# Computed effects of side-chain changes in a nanobody against a DUF1493 family protein

A phenylalanine near the end of a target helix is the most distinctive feature of this site: an exposed aromatic ring that residues from several parts of the binder touch at once. It belongs to a DUF1493 family protein from Enterobacteriaceae, and the binder is a nanobody of 120 residues. Structures and outcomes alike were computed, not measured; the effects below are likely, but remain unverified.

Target: MNPHSRQLGPIIIYFLKTARFSEKEIALLTYDTRLFHDLDLFGDTAENILEILQREFNVDMSSFKFDKYFPTEYSQDVKHIDKLNTLLFFKFNAIARKHFLNIKEKVDGIYANYRPITLHMIEMSIREKKWADSIE

Starting nanobody: QVQLVESGGGLVQAGGSLRLSCAASGSTYRINPMGWYRQAPGKQREVVATSTRSGITPYADSVKGRFTISRDNDKNTVDLQMNNLKPEDTADYYCRALVKIASGLYDVYWGQGTQVTVSS

Backbone model:
């Protein structure tokens, strides 16, 4: 544990608990944690979590564009990510290593096409009552 | 925390069928992928089948055409329909699930296992 890391404040902790994160999961997160890039939130799950901002915190989400930050659940991008996830599940062997690296390179490129949403952006949006798309 | 519970194992004659089920509880909405491993006595644990949230379902070569994995994303369950069972399918079958916790980092969850015995 890094005692000098920014500790999550009560506003973001409440958001995460409403989004059904467990206490143990929350303990691993920082303000720099990215919803899609770090946690693989996308599609319907990401939509439901972001709706908390509007529903529970009355955040004006009128400027929010889902496709800027997340792929949709059944998009080609998700299929590539899921291929990588299946290879990780299979505990990759030597014959499959080049195939794994090719898929990983493609998936890294997919992540790069989406703007990150950090927990810091979530908290700032709650404080501002308006979707705050700013880079930290 | 995710908890996995398997069911459906048992004794079956060669050529028979069994259906295994794995139910996840806890913080389950971020599980991806989810599937089955097996371990025969004296052997290393090996992958059997996997299902992702988007419906990609790869299989081990030894079970292709005989086993079918299916996943219910709403119930957080994964089932393994095992047909035309052979004595070499005898093993403990384990549910396994992954949750991404950071770039390049995954939590891995295992069930307690369910025994499948296929007699000649």
């Amino acid at each position: 544990m890094n005692p000098h890391s920014r500790q999550l404040g009560p506003i973001i902790i409440y958001f995460l608990k409403t989004a059904r994160f467990s206490e143990k999961e929350i303990a691993l997160l920082t303000y720099d944690t990215r919803l899609f890039h770090d946690l693989d939130l996308f599609g319907d799950t990401a939509e439901n979590i972001l709706e908390i901002l509007q529903r529970e915190f009355n955040v004006d989400m009128s400027s929010f564009k889902f496709d800027k930050y997340f792929p949709t659940e059944y998009s080609q991008d998700v299929k590539h990510i899921d291929k990588l996830n299946t290879l990780l599940f299979f505990k990759f062997n030597a014959i499959a290593r080049k195939h794994f690296l090719n898929i990983k390179e493609k998936v890294d490129g997919i992540y790069a096409n989406y703007r990150p949403i950090t927990l810091h952006m979530i908290e700032m949006s709650i404080r501002e009552k308006k979707w705050a798309d700013s880079i930290e | 925390q995710v908890q996995l519970v398997e069911s459906g194992g048992g004794l079956v004659q060669a050529g028979g069928s069994l259906r295994l089920s794995c139910a996840a509880s806890g913080s389950t909405y971020r599980i991806n992928p989810m599937g089955w491993y097996r371990q025969a006595p004296g052997k290393q644990r090996e992958v059997v089948a996997t299902s992702t949230r988007s419906g990609i379902t790869p299989y081990a070569d030894s079970v292709k055409g005989r086993f079918t994995i299916s996943r219910d994303n709403d119930k957080n369950t994964v089932d393994l329909q095992m047909n035309n069972l052979k004595p070499e399918d005898t093993a403990d079958y384990y549910c396994r699930a992954l949750v991404k916790i950071a770039s390049g980092l995954y939590d891995v969850y295992w069930g307690q296992g369910t025994q499948v015995t296929v007699s000649s």

The phenylalanine is the target's Phe89. In the starting model, the binder's Pro33, Tyr37, Val47, Thr50, Arg96 and Leu98 all packed against it. Around this center lay acidic target residues (Glu25, Asp38, Asp40, Glu73, Asp82), several of them paired with polar or basic binder side chains. Residues are numbered sequentially along each chain. Each round altered the incumbent, the best design so far, and a change was carried forward only if the result was predicted to be better.

## Round 1: Ser103→Gln

Ser103, in the binder's CDR3, made only slight contact with the target's Arg34, His37 and Asp38. With Ser103→Gln made, the binder was predicted to bind the target about equally well, and the incumbent stayed as it was. Gln103 still only grazed Arg34 and Asp38. The longer side chain was polar but uncharged, and probably added little for that reason.

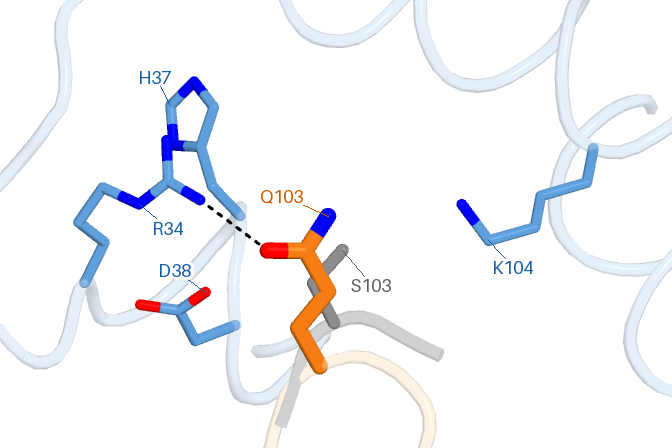
Close-up of Ser103→Gln, with the old side chain gray, the new one orange, and the target's Arg34, His37, Asp38 and Lys104 blue. Here and below, any dashes link polar atoms that lie close in one sampled model; the text follows the consensus of the predictions, so the two can differ.

## Round 2: Thr50→Arg

Thr50, in CDR2, packed on the target's Phe89. The predicted grip of the Thr50→Arg variant on the target loosened greatly, and threonine was retained. The model could not settle on a reliable placement for Arg50, so there were no new contacts to interpret. A long, charged side chain was probably a poor replacement for a small one beside an aromatic ring.

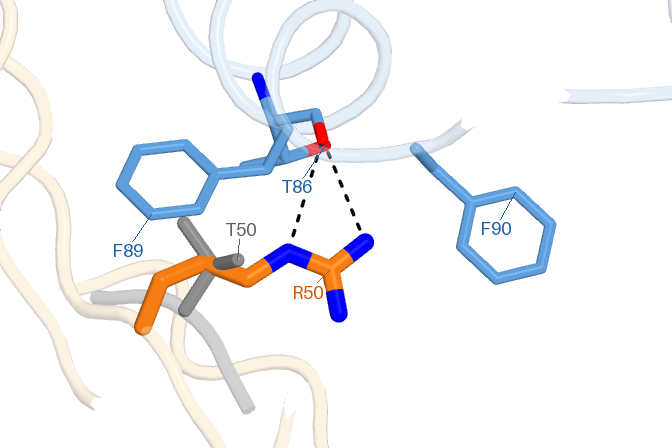
Close-up of Thr50→Arg, with the target's Thr86, Phe89 and Phe90.

## Round 3: Tyr29→Phe

Tyr29, in CDR1, hydrogen-bonded to the backbone of the target's Ala19 and packed on Ala19, Arg20, Phe21, Thr45 and Ile49. The Tyr29→Phe mutation was predicted to boost affinity for the target, and Phe29 entered the incumbent. The hydrogen bond and the packing on Ala19 were gone, but the ring still lay against Arg20, Phe21, Thr45 and Ile49. Losing the polar hydroxyl probably suited these partly greasy surroundings.

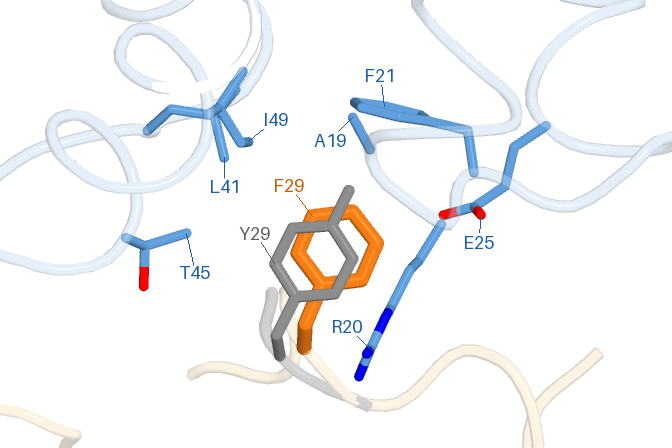
Close-up of Tyr29→Phe, with the target's Ala19, Arg20, Phe21, Glu25, Leu41, Thr45 and Ile49.

## Round 4: Gly35→Val

Gly35, at the end of CDR1, made only marginal contact with the target's Phe89. On the predictions, I'd call Gly35→Val a clear loser for binding the target, by a large margin; glycine stayed. Val35 packed on Phe90, and elsewhere the binder's Arg53 gained packing on Phe42, Ser54 on Lys79 and Tyr106 on Phe89. Against that, Tyr37 lost both its packing on Phe89 and its hydrogen bond to that residue's backbone, and Thr50 also came away from Phe89. The added bulk probably disturbed the binder's neighboring residues.

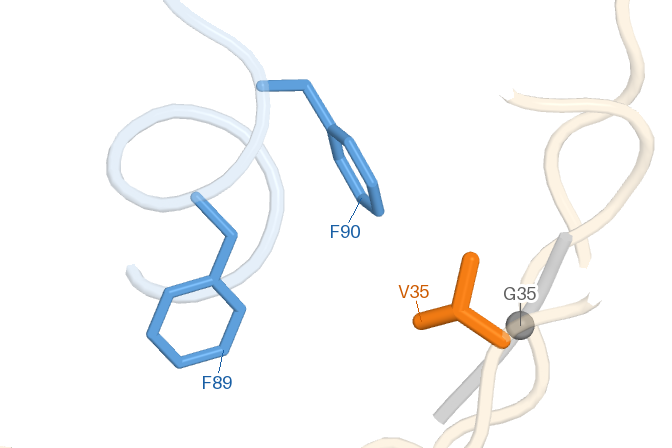
Close-up of Gly35→Val, with the target's Phe89 and Phe90.

## Round 5: Phe29→Val + Thr50→Ile

In the incumbent, Phe29 packed on the target's Arg20, Phe21, Thr45 and Ile49, while Thr50 packed on Thr86 and Phe89. Predicted affinity after Phe29→Val + Thr50→Ile stood below that of the incumbent, so neither change was kept. Val29 made only light contact with Ala19, Arg20, Thr45 and Ile49, whereas Ile50 kept both of threonine's contacts and added Phe90. The smaller side chain at 29 may have left its surroundings underfilled, but the round does not separate the two effects.

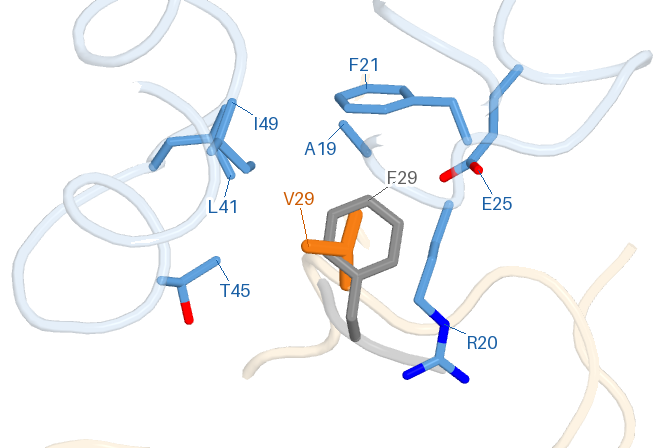
Close-up of Phe29→Val, with the target's Ala19, Arg20, Phe21, Glu25, Leu41, Thr45 and Ile49.

## Round 6: Phe29→Glu

This round replaced the same Phe29, with its packing on Arg20, Phe21, Thr45 and Ile49, by an acidic residue. Binding affinity following Phe29→Glu was predicted to turn out lower, and phenylalanine remained. Glu29 touched only Arg20 and Thr45, and lightly. In CDR3, Ser103 gained a hydrogen bond to the target's Asp38, while Lys100 lost its bond to the backbone of His37. A charged side chain probably could not replace the ring's contacts with Phe21 and Ile49.

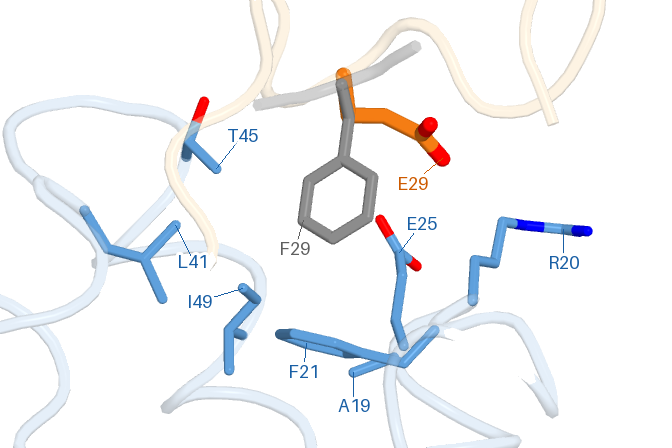
Close-up of Phe29→Glu, with the target's Ala19, Arg20, Phe21, Glu25, Leu41, Thr45 and Ile49.

## Round 7: Leu98→Trp

Leu98, in CDR3, packed on the target's Leu88 and Phe89. With Leu98→Trp made, the binder was predicted to bind the target worse, and leucine was kept. Trp98 packed on the same two residues, and Ser103 gained a hydrogen bond to Asp38. The listed contacts therefore do not explain the decline; the larger side chain may simply fit less comfortably.

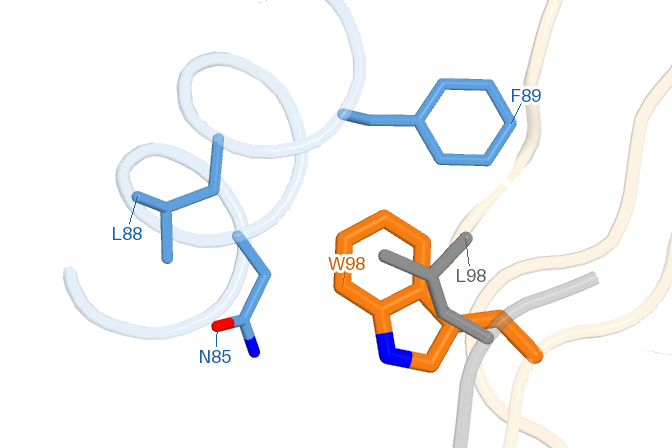
Close-up of Leu98→Trp, with the target's Asn85, Leu88 and Phe89.

## Round 8: Tyr106→Asp

Tyr106, late in CDR3, hydrogen-bonded to the target's Asn85 and packed on Leu88. The predicted grip of the Tyr106→Asp variant on the target loosened severely, and the incumbent kept its tyrosine. Asp106 held no lasting contact with the target. The binder's neighboring Asp107 formed a salt bridge with the target's Lys24, but Lys100 lost its hydrogen bonds to Tyr111 and to the backbone of His37. A short, charged side chain was probably unable to replace tyrosine's packing on Leu88.

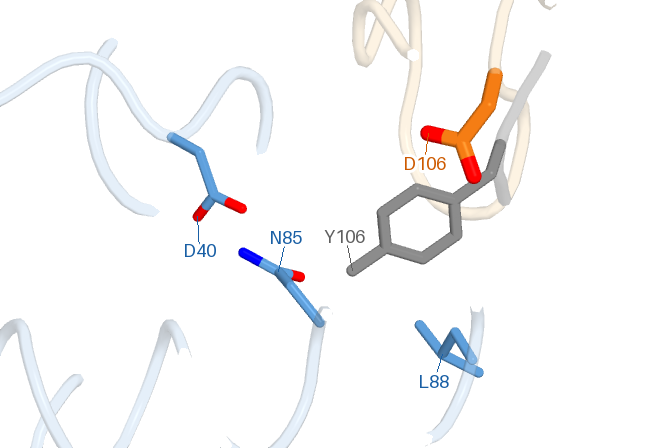
Close-up of Tyr106→Asp, with the target's Asp40, Asn85 and Leu88.

## Round 9: Arg30→Ile + Asn32→Leu

Both positions lie in CDR1. Arg30 packed on the target's Phe21 and Leu41 and formed a salt bridge with Glu25; Asn32 hydrogen-bonded to Asp82. The Arg30→Ile + Asn32→Leu mutation was predicted to compromise affinity for the target heavily, and both original residues stayed. Neither new side chain could be placed with confidence. Leucine cannot make asparagine's hydrogen bond to Asp82, which may account for part of the loss, but the pair was not tested separately.

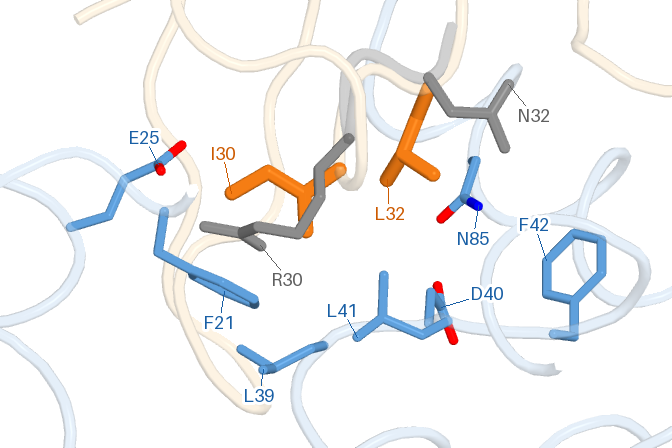
Close-up of Arg30→Ile + Asn32→Leu, with the target's Phe21, Glu25, Leu39, Asp40, Leu41, Phe42 and Asn85.

## Round 10: Phe29→Trp

Position 29 was changed again, from the phenylalanine packed on Arg20, Phe21, Thr45 and Ile49 to a larger aromatic residue. On the predictions, I'd call Phe29→Trp a loser for binding the target, and it was not adopted. Trp29 kept all four contacts, added packing on Leu41 and hydrogen-bonded to the backbone of Arg20. More contacts did not bring a better prediction; the extra size may carry a cost that the contacts do not show.

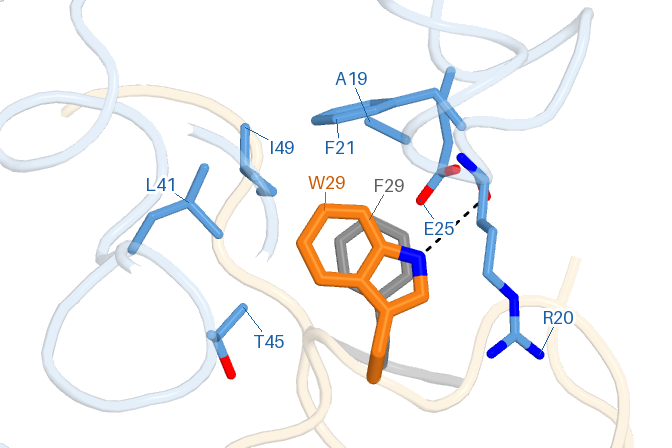
Close-up of Phe29→Trp, with the target's Ala19, Arg20, Phe21, Glu25, Leu41, Thr45 and Ile49.

## Round 11: Phe29→Gly

Here the same ring, with the same four packing contacts, was removed altogether. Predicted affinity after Phe29→Gly stood below that of the incumbent, which kept Phe29. The backbone of Gly29 hydrogen-bonded to Thr45, that of the binder's Gly26 to Arg20, and Ser103 bonded to Asp38. Lys100 lost its bond to the backbone of His37. These polar gains probably did not make up for the missing side chain.

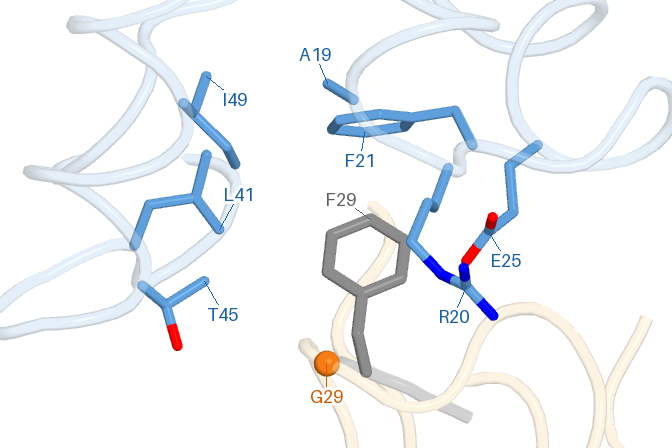
Close-up of Phe29→Gly, with the target's Ala19, Arg20, Phe21, Glu25, Leu41, Thr45 and Ile49.

## Round 12: Ser103→Glu + Tyr106→Arg

Ser103 made slight contact with Arg34, His37 and Asp38, while Tyr106 hydrogen-bonded to Asn85 and packed on Leu88. Binding affinity following Ser103→Glu + Tyr106→Arg was predicted to turn out higher, and both changes entered the incumbent. Glu103 formed a salt bridge with the target's Arg34 and a backbone hydrogen bond to Asp38, though its charge sat close to that like-charged residue. Arg106 preserved both of tyrosine's contacts, while Ile56 lost its packing on Lys83. The new charge pairing with Arg34 probably helped, but the two changes were not separated.

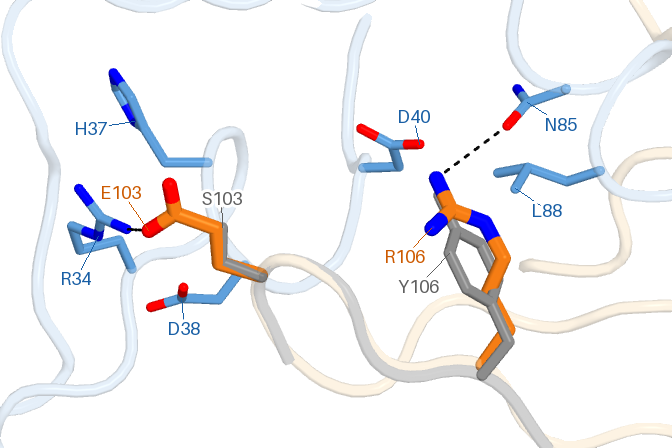
Close-up of Ser103→Glu + Tyr106→Arg, with the target's Arg34, His37, Asp38, Asp40, Asn85 and Leu88.

## Round 13: Gly35→Ser + Arg106→Lys

Gly35 still only brushed Phe89, and Arg106 held Asn85 and Leu88. With Gly35→Ser + Arg106→Lys made, the binder was predicted to bind the target far worse, and the incumbent was unchanged. Neither new residue kept a steady contact with the target. Arg53 gained a hydrogen bond to Thr45, Ser54 packing on Lys79 and Ile101 packing on Leu28. Pro33 lost Asn85, Thr50 lost Thr86, and Tyr37 lost its bond to the backbone of Phe89. Added bulk at 35 may have contributed, but the contacts cannot divide the loss between the two changes.

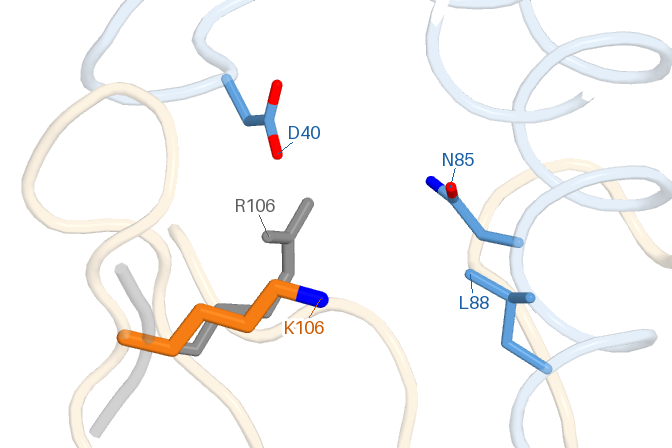
Close-up of Arg106→Lys, with the target's Asp40, Asn85 and Leu88.

## Round 14: Arg30→Pro

Arg30 packed on Phe21 and Leu41 and paired with the acidic Glu25. The predicted grip of the Arg30→Pro variant on the target tightened, and Pro30 joined the incumbent. It packed only on Leu41, but the binder's Thr28 now packed on Arg20 and Phe21 and hydrogen-bonded to the backbone of Arg20. Phe29 lost Leu41 and Thr45, and Arg106 lost its bond to Asn85. The gains at Thr28 may outweigh the lost salt bridge, though the contacts do not settle the matter.

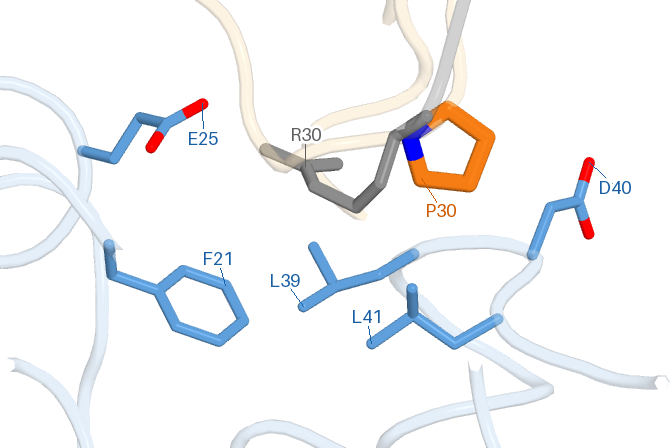
Close-up of Arg30→Pro, with the target's Phe21, Glu25, Leu39, Asp40 and Leu41.

## Round 15: Arg53→Ser

Arg53, in CDR2, formed a salt bridge with the target's Glu73. The Arg53→Ser mutation was predicted to spare affinity for the target, leaving it about level, so the incumbent kept its arginine. Ser53 lost the salt bridge and made only faint contact with Tyr74 and Asp82. That charge pair probably contributed little overall.

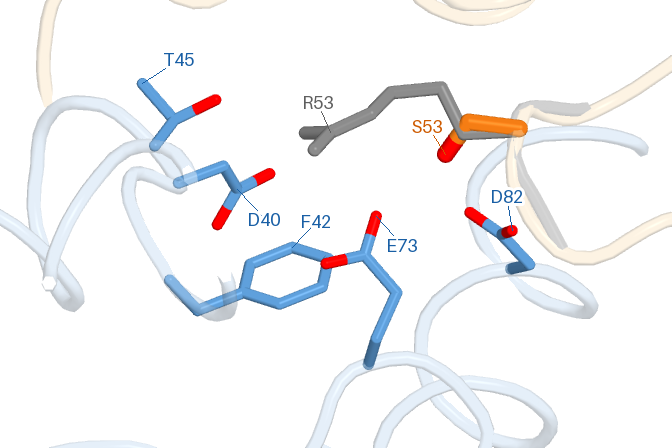
Close-up of Arg53→Ser, with the target's Asp40, Phe42, Thr45, Glu73 and Asp82.

## Round 16: Ile56→Arg + Pro58→Asn

Ile56 packed on Lys79, Asp82, Lys83 and Thr86, and Pro58 on Thr86 and Phe90. On the predictions, I'd call Ile56→Arg + Pro58→Asn a loser for binding the target, and a heavy one; neither was kept. Arg56 packed instead on Phe42 and Val78 and hydrogen-bonded to the backbone of Glu73, while Asn58 only skimmed Thr86. Thr28 lost its packing on Arg20, Phe29 its backbone bond to Glu25, and Val47 its packing on Phe89. Replacing two nonpolar side chains with polar ones probably weakened this edge, but the shares remain unknown.

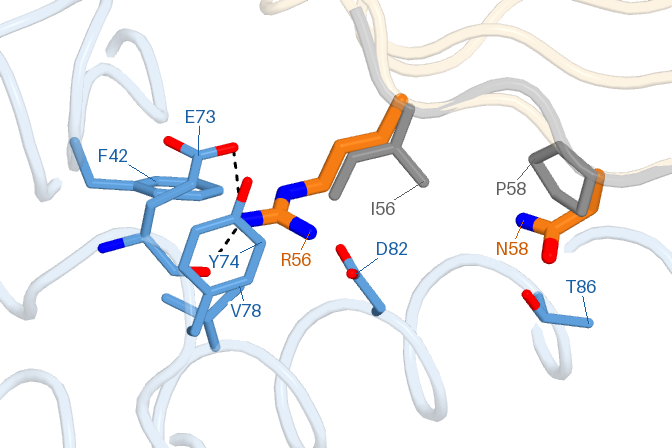
Close-up of Ile56→Arg + Pro58→Asn, with the old binder laid onto the new pose and the target's Phe42, Glu73, Tyr74, Val78, Asp82 and Thr86.

## Round 17: Phe29→Tyr + Ser54→Asp

Phe29 now packed on Phe21, Glu25, Leu29 and Leu39, with a backbone hydrogen bond to Glu25. Ser54 packed on Asp82 and hydrogen-bonded to it through both backbone and side chain. Predicted affinity after Phe29→Tyr + Ser54→Asp stood far below that of the incumbent, which was left unaltered. Neither new side chain had a dependable position in the model. A second acid facing Asp82 would probably be repelled, but the round does not isolate that effect from the change at 29.

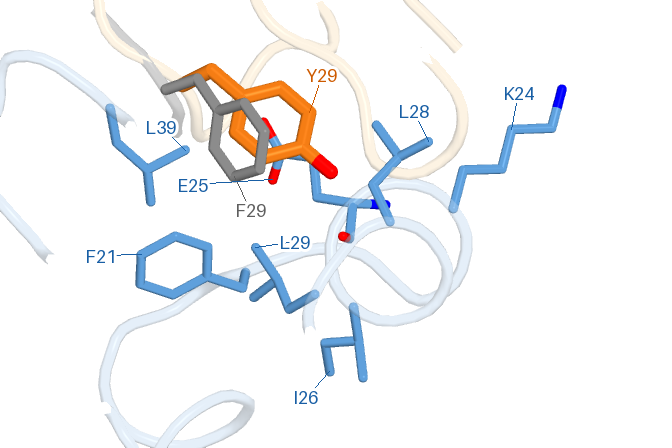
Close-up of Phe29→Tyr, with the variant laid onto the earlier design's pose and the target's Phe21, Lys24, Glu25, Ile26, Leu28, Leu29 and Leu39.

## The overall best design

The overall best was the incumbent left by round 14, carrying Tyr29→Phe, Arg30→Pro, Ser103→Glu and Tyr106→Arg. It was predicted to bind far better than the starting nanobody.

Final nanobody: QVQLVESGGGLVQAGGSLRLSCAASGSTFPINPMGWYRQAPGKQREVVATSTRSGITPYADSVKGRFTISRDNDKNTVDLQMNNLKPEDTADYYCRALVKIAEGLRDVYWGQGTQVTVSS

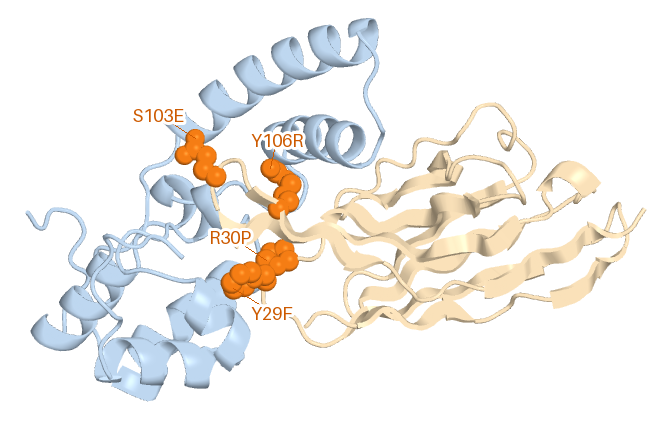
The whole final complex, with the target pale blue, the binder pale orange, and the side chains that differ from the start shown as orange spheres.

## What this target wants from a binder

The predictions favor a compact, largely nonpolar surface around the target's Phe89 and Phe90. Leucine at 98 was preferred to tryptophan, and threonine at 50 to arginine; isoleucine at 50 was seen only alongside another change. Gly35 is best left alone: valine was strongly disfavored, and serine fared badly in a pair. Ile56 and Pro58 also appear worth keeping, though they were changed only together.

At position 29, the predictions favor phenylalanine. Tyrosine was worse in the direct comparison, as were glutamate, tryptophan and glycine, so neither polarity, greater bulk nor an absent side chain is advisable there. Valine also lost, but in a pair. Proline is favored at 30 despite giving up a salt bridge.

Charge needs matching to its surroundings. Glutamate at 103, near Arg34, and arginine at 106, near Leu88, were favored together; glutamine at 103 made no difference, and aspartate at 106 was strongly disfavored. Keeping Asn32 and Ser54 opposite Asp82 looks prudent, although both were tested only in pairs. Arg53 appears open to change, since losing its salt bridge with Glu73 had little predicted effect. A new contact is therefore no guarantee of a gain, nor a lost one of a penalty.